# A nanobody on a bacterial phosphotransferase: how changes in the binder alter the predicted interface

The surface covered by this binder is a mixed one. Helices supply a greasy, leucine-rich patch with histidines and a glutamate at its edges, strands add arginines, and loops close the far side. The target is a phosphotransferase from Couchioplanes caeruleus, and the chain shown may be only one domain of it. The binder is a nanobody.

Target sequence: MVALSSESVAAWSGIELVERLAGGARNEVVLARRGGRRVVVRRSARSLAALEWELDLLNHLASHGIGVPRLVATDDGRRHVDGVQVHEFVDGRRPRDRPDRQR

Starting binder sequence: EVQLVESGGGLVQAGDSLRLSCTASGRTSGISVFAWFRQAPGKEREFVSVIIRNNSFKDYADSVRGRFSISADSAKNTVYLQMNSLKPEDTAVYYCAVLQIFFFPDQEPPVFGGHWGQGTQVTVSS

Both chains are numbered sequentially as shown. Nothing here was measured in a laboratory: the structures are modelled, and each effect is called from a structure prediction model's own judgment of the interface.

In the starting model, the binder's A35 (CDR1) and L99 (CDR3) rest on the target's L57, while the binder's framework residues R45 and W116 flank the target's W53. The binder's CDR2 reaches the target's H60, H64 and I66. Its long CDR3 crosses to the target's strands and loops, around R42, H87, F89 and G92.

1. Step 1 makes four replacements in the starting design: A to M at position 35 (CDR1), D to Y at position 59 (CDR2), and E to I at position 108 and H to P at position 115 (both CDR3). Provided all four are present, the binder's hold on the target is predicted to loosen greatly. Originally A35 rests on L57, D59 hydrogen-bonds to H60 and H64, and E108 and H115 make only light contact. The variant has no reliable pose, so its new contacts are unknown. Losing the acid that faces two histidines may contribute, but the four effects can't be separated. The start remains the running best.

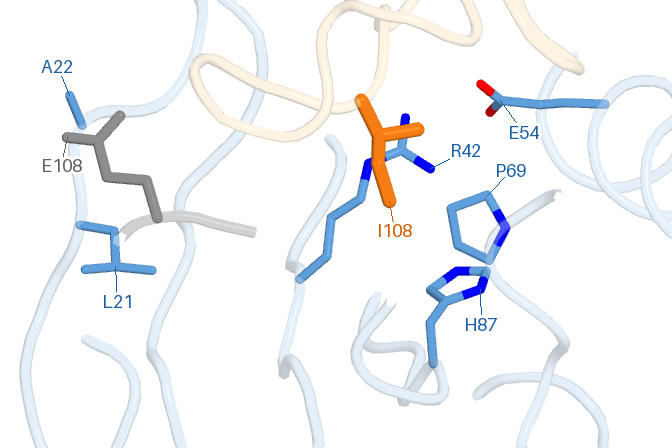
Close-up of E to I at position 108, laid onto the earlier design's pose, with the old side chain in gray, the new one in orange and target residues including L21, A22 and R42 in blue. In every panel, a dashed line is a polar contact in that particular model; the text goes by what most predictions agree on, which may be fewer bonds.

2. Step 2 is a single replacement in CDR3, L to T at position 99. The outcome of L to T for engagement of the target is predicted to be a loss. The leucine lies against L57 and L58, in the greasy helical patch. No trustworthy pose shows where the threonine goes, but a smaller, more polar side chain is probably a poorer partner for two leucines. The running best is unchanged.

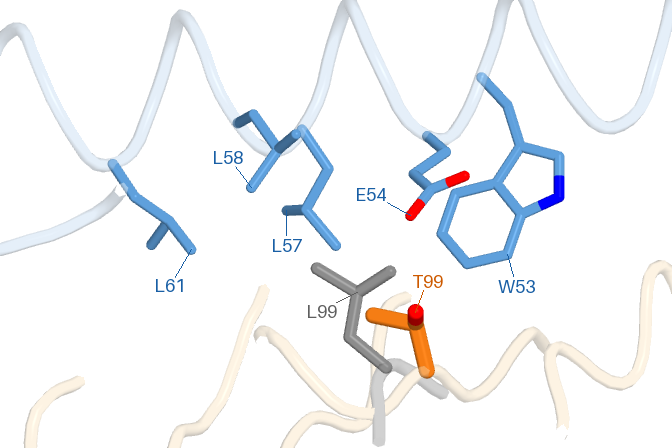
Close-up of L to T at position 99, with target residues including L57, L58 and L61.

3. Step 3 changes four CDR3 residues: F to P at position 103, P to L at position 110, V to N at position 111 and F to Y at position 112. In our computational screen, this set is predicted to strengthen binding. P103 keeps the contact with G92. L110 now lies against P69, V90, G92 and R98, and pairs with V90 backbone to backbone. N111 gains a hydrogen bond to R42. Y112 keeps its backbone hydrogen bond to R42 and adds one to H87. The added polar and greasy contacts plausibly help together, though the pose also shifts and no single replacement can be credited. This design becomes the running best.

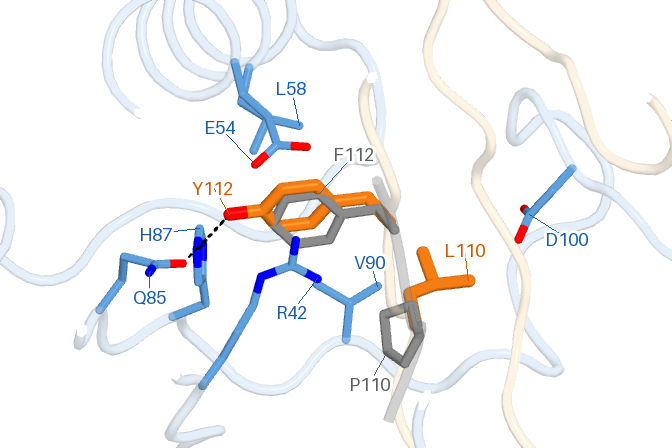
Close-up of F to Y at position 112 and P to L at position 110, with target residues including R42, H87 and V90.

4. Step 4 combines F to L at position 57 (CDR2) with L to F at position 99, N to L at position 111 and Y to W at position 112 (all CDR3). When these are introduced into the running best, binding to the target is predicted to be weakened. F99 touches more of the greasy patch (L57, L58, L61 and V68), and L111 finds V29. Against that, L57 of the binder loses H64 and keeps only a faint touch on I66, N111's hydrogen bond to R42 goes, and so does Y112's to H87. The lost polar contacts may outweigh the greasy gains. The step 3 design stays in place.

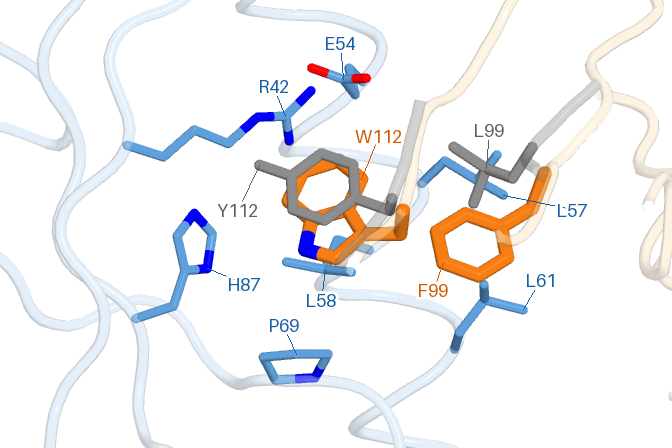
Close-up of Y to W at position 112 and L to F at position 99, with target residues including R42, L57 and H87.

5. Step 5 pairs P to V at position 109 with G to D at position 114, both in CDR3. Provided both are present, the binder's hold on the target is expected to loosen. P109 rests on L21, V40 and F89, whereas V109 has no steady contact. G114 offers backbone hydrogen bonds to R46 and E54, whereas D114 forms a salt bridge with R46 instead. N111 also loses R42 as the pose shifts. The new salt bridge evidently doesn't make up for the rest, but the pair leaves the blame shared. The step 3 design is kept.

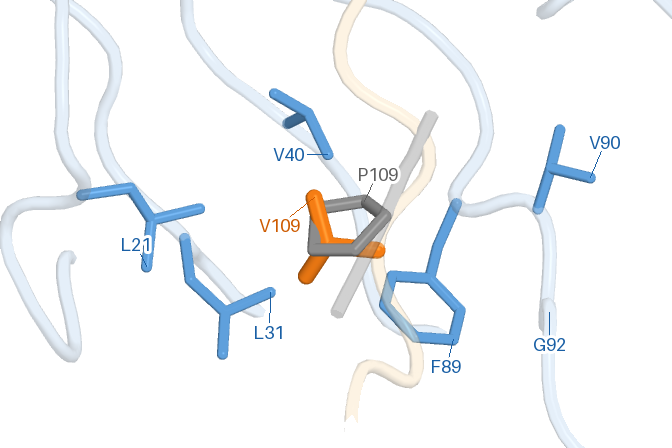
Close-up of P to V at position 109, with target residues including L21, V40 and F89.

6. Step 6 replaces F with V at position 104 and Q with H at position 107, both in CDR3. The outcome of this pair for engagement of the target is predicted to be an improvement. F104 lies on L21 and V29, while the smaller V104 sits against G92. Residue 107 makes only light contact before and after, moving from R93 to R38, F89 and D91. W116 also gains E54. These modest changes don't clearly explain the gain. The pair is carried forward in the new running best.

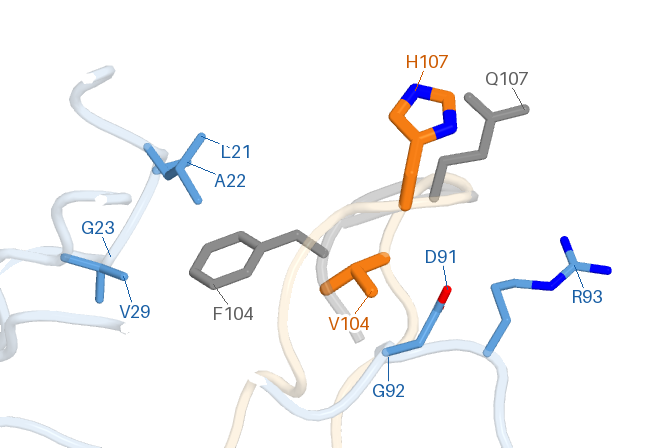
Close-up of Q to H at position 107 and F to V at position 104, with target residues including L21, V29 and G92.

7. Step 7 tests G to D at position 114 alone. In our computational screen, G to D is predicted to weaken binding severely. The glycine's backbone hydrogen-bonds to R46 and E54. The variant has no dependable pose, but a negative side chain brought close to E54 is a likely source of trouble. The step 6 design remains the running best.

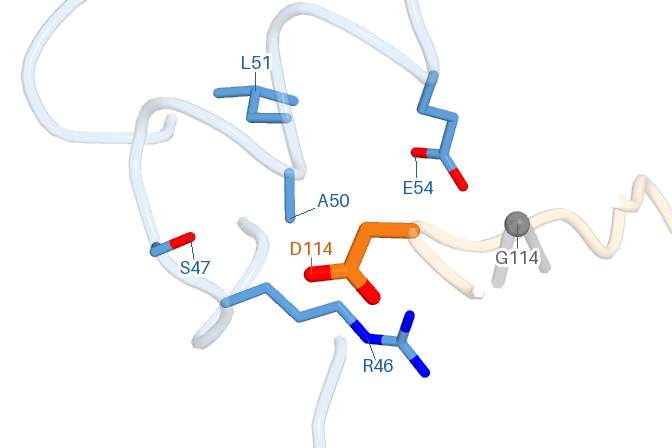
Close-up of G to D at position 114, laid onto the earlier design's pose, with target residues including R46, A50 and E54.

8. Step 8 is another single CDR3 replacement, I to L at position 101. When I to L is introduced into the running best, binding to the target is predicted to be improved. I101 lies against R96, while L101 lies against V68. A greasy side chain probably gains more from valine than from a charged arginine. The leucine is carried forward in the new running best.

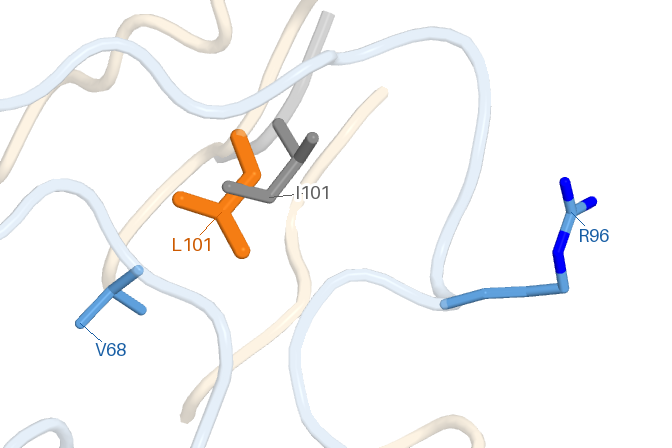
Close-up of I to L at position 101, with the target's V68 and R96.

9. Step 9 puts P to V at position 109 and G to D at position 114 into this newer background. Provided both are present, the binder's hold on the target is predicted to loosen severely. V109 keeps F89 but loses L21 and V40. D114 forms salt bridges with R42 and R46, yet its charge also sits close to E54, a repulsion that may offset them. N111 loses R42 as well. The step 8 design stays.

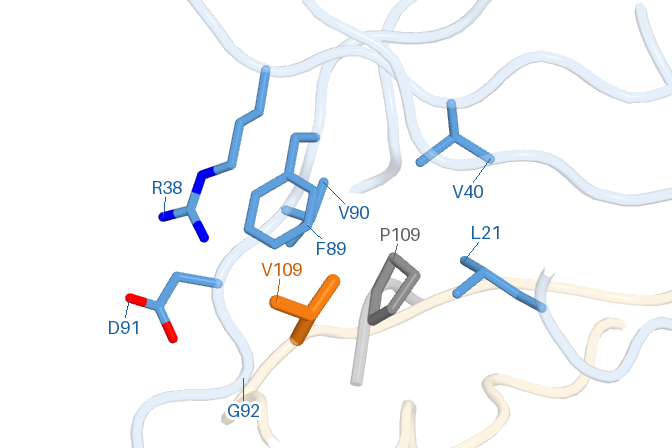
Close-up of P to V at position 109, with target residues including L21, V40 and F89.

10. Step 10 makes four CDR3 replacements: L to W at position 101, V to I at position 104, P to I at position 105 and H to Y at position 107. The outcome of the set for engagement of the target is predicted to be a large loss. W101 leaves V68 for P95, and I104 gives up L21. In the running best H107 hydrogen-bonds to E19 and rests on L31; Y107 only grazes D91 and R93. Losing that polar contact may hurt, but the set can't be untangled. The step 8 design holds its place.

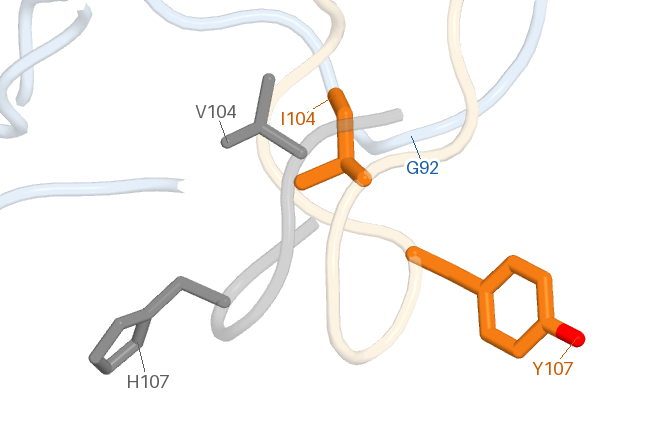
Close-up of H to Y at position 107 and V to I at position 104, with the old binder laid onto the new pose and the target's G92.

11. Step 11 joins N to L at position 55 (CDR2) with D to Y at position 106, N to G at position 111 and G to F at position 114 (all CDR3). In our computational screen, this combination is predicted to weaken binding severely. L55 adds only a light touch on I66, and Y106 reaches R93. G111 has no side chain to replace N111's hydrogen bond to R42. F114 keeps R46 but loses the hydrogen bond to E54, and the pose shifts. The bulk at position 114 may be part of the problem. The running best is unchanged.

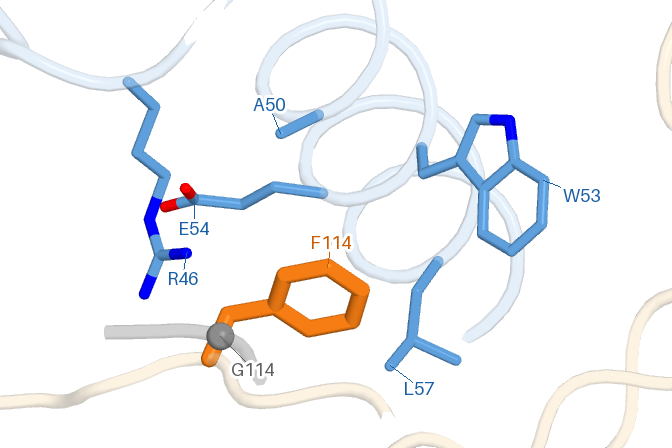
Close-up of G to F at position 114, with target residues including R46, E54 and L57.

12. Step 12 pairs E to G at position 108 with G to D at position 114, both in CDR3. When the two are introduced into the running best, binding to the target is predicted to be severely weakened. G108 keeps the backbone pairing with G92 but loses the contact with R93. D114 gains a salt bridge with R46 while again placing like charge near E54, which probably counts against it. The step 8 design stays.

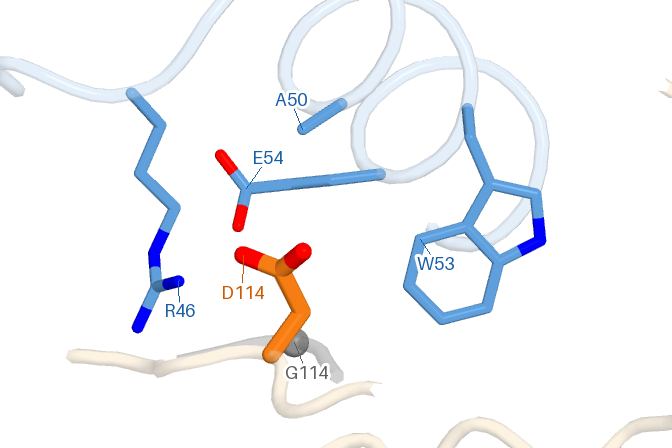
Close-up of G to D at position 114, with target residues including R46, W53 and E54.

13. Step 13 changes N to S at position 55 and S to T at position 56 in CDR2, and E to D at position 108 and L to D at position 110 in CDR3. Provided all four are present, the binder's hold on the target is predicted to loosen greatly. S55 and T56 gain hydrogen bonds to D97. D108 loses G92 and R93, while D110 leaves P69, V90 and G92 for the stretch from G24 to N27. A charged side chain is a poor substitute for leucine on a greasy site, which may be why the loop moves. The running best stands.

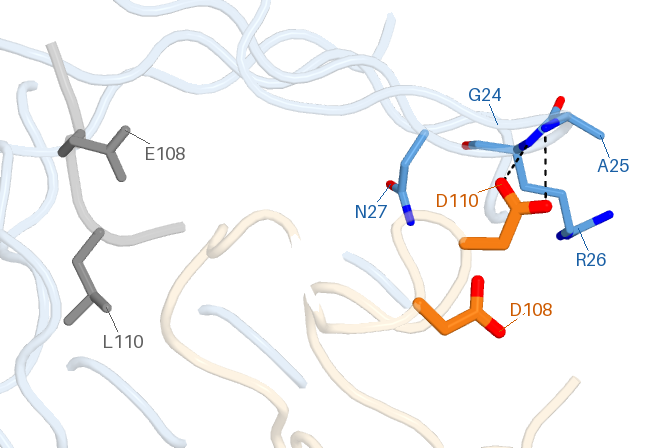
Close-up of L to D at position 110 and E to D at position 108, with the old binder laid onto the new pose and target residues including A25, R26 and N27.

14. Step 14 isolates P to V at position 109. The outcome of P to V for engagement of the target is predicted to be a large loss. Yet V109 still rests on L21, V40 and F89, and the only other listed change is H107 losing L31. The contacts don't account for so large an effect. The proline is retained.

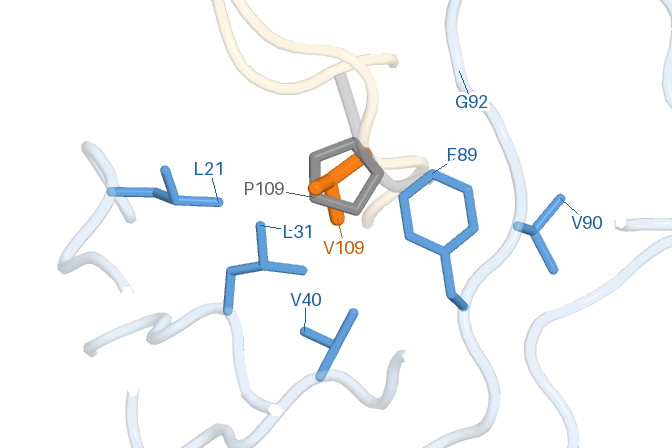
Close-up of P to V at position 109, with target residues including L21, V40 and F89.

15. Step 15 combines F to S at position 57 (CDR2) with H to V at position 107, P to V at position 109 and Y to F at position 112 (all CDR3). In our computational screen, the set is predicted to weaken binding severely. S57 loses H64 and I66, V107 loses the hydrogen bond to E19, and F112 loses those to Q85 and H87. V109 keeps its contacts, but already scores as a large loss alone, so the others' shares remain unknown. The step 8 design is kept.

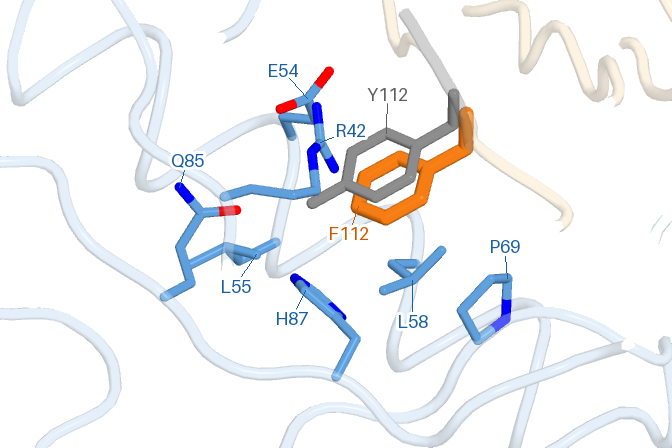
Close-up of Y to F at position 112, with target residues including R42, Q85 and H87.

16. Step 16 replaces P with G at position 105 and D with S at position 106, both in CDR3. When the pair is introduced into the running best, binding to the target is predicted to be left essentially unchanged. G105 gains backbone pairing with A22. S106 hydrogen-bonds to E19, where D106 sets like charge nearby. Removing that repulsion looks favorable, but brings no predicted gain overall. The pair is not carried forward.

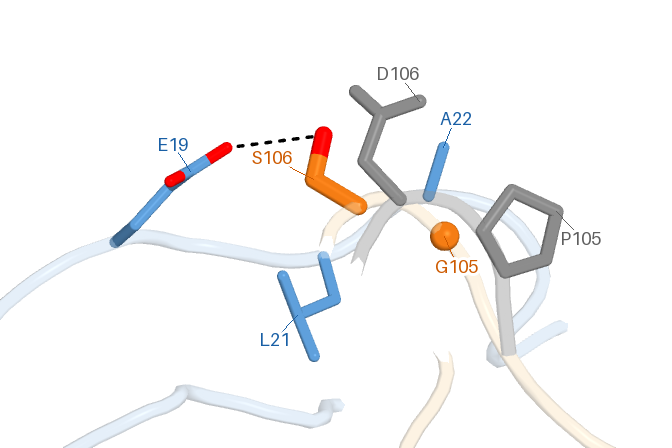
Close-up of D to S at position 106 and P to G at position 105, with the target's E19, L21 and A22.

17. Step 17 combines F to S at position 57 (CDR2) with P to Y at position 103, P to V at position 109 and N to A at position 111 (all CDR3). Provided all four are present, the binder's hold on the target is predicted to loosen severely. Y103 adds R93 to its contact with G92, but S57 loses H64 and I66, V109 loses V40, and A111 can't replace the hydrogen bond to R42. The valine alone could account for much of the loss. The running best is unchanged.

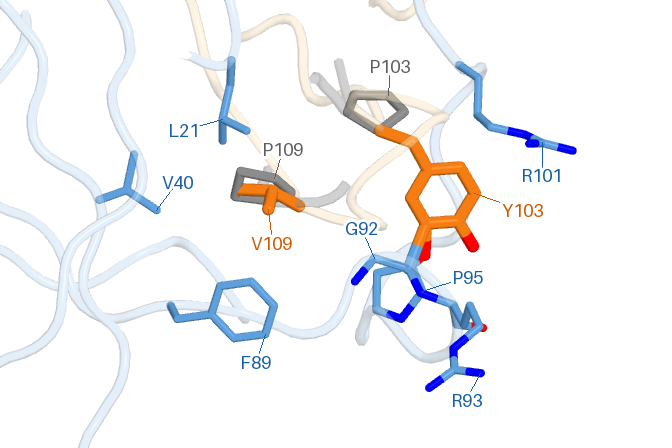
Close-up of P to V at position 109 and P to Y at position 103, with target residues including L21, F89 and R93.

18. Step 18 joins S to E at position 56 (CDR2) with L to I at position 99 (CDR3). The outcome of the pair for engagement of the target is predicted to be a large loss. E56, like S56, has no steady contact, and I99 still rests on L57. The contacts don't explain the result, and the two replacements can't be separated. The step 8 design remains in place.

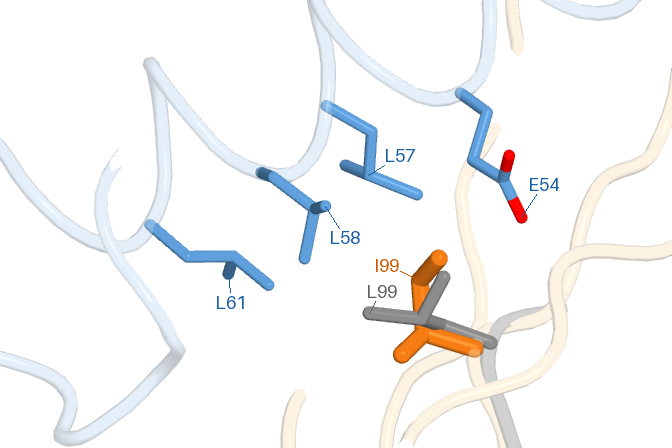
Close-up of L to I at position 99, with target residues including L57, L58 and L61.

The best design overall is therefore the one from step 8, which carries the replacements of steps 3, 6 and 8. It is predicted to bind far better than the start, with moderate confidence in its modelled interface.

Final binder sequence: EVQLVESGGGLVQAGDSLRLSCTASGRTSGISVFAWFRQAPGKEREFVSVIIRNNSFKDYADSVRGRFSISADSAKNTVYLQMNSLKPEDTAVYYCAVLQLFPVPDHEPLNYGGHWGQGTQVTVSS

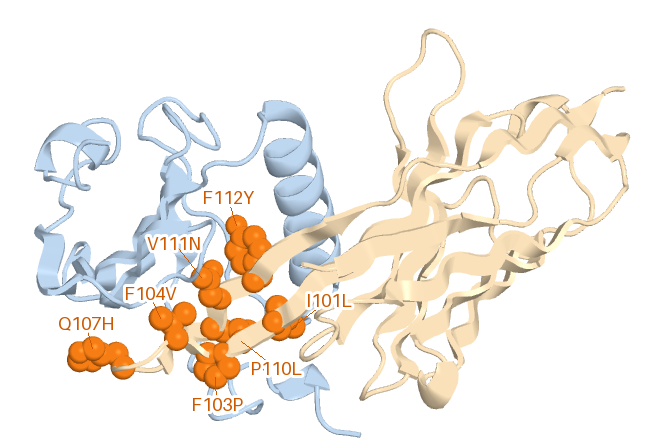
The whole final complex, with the target in pale blue, the binder in pale orange and the side chains that differ from the start as orange spheres.

What this target wants, as far as the predictions go, is a greasy center held in place by polar contacts around it. On the helical patch, they favor leucine at position 99, against L57; threonine alone loses, and phenylalanine and isoleucine appear only in losing combinations. Leucine at position 101, against V68, is favored over isoleucine.

In CDR3, proline at position 109 and glycine at position 114 are the clearest residues to keep. Valine at 109 and aspartate at 114 each lose badly alone, and an acid at 114 risks repulsion from E54 even when it gains R46.

Between them, leucine at 110, asparagine at 111 and tyrosine at 112 supply greasy contact with P69 and V90 and hydrogen bonds to R42, Q85 and H87. They arrived together with proline at 103, so their credit is shared, and every later change to them lost in company with others. The same doubt covers valine at 104 and histidine at 107, which came as a pair.

In CDR2, an aromatic residue at 57 and an acid at 59 suit H60, H64 and I66, though neither was tested alone. Positions 105 and 106 look more forgiving, since glycine and serine there left the prediction unchanged. Above all, new contacts are no guarantee: several variants gained salt bridges or greasy contacts and were still predicted to bind worse.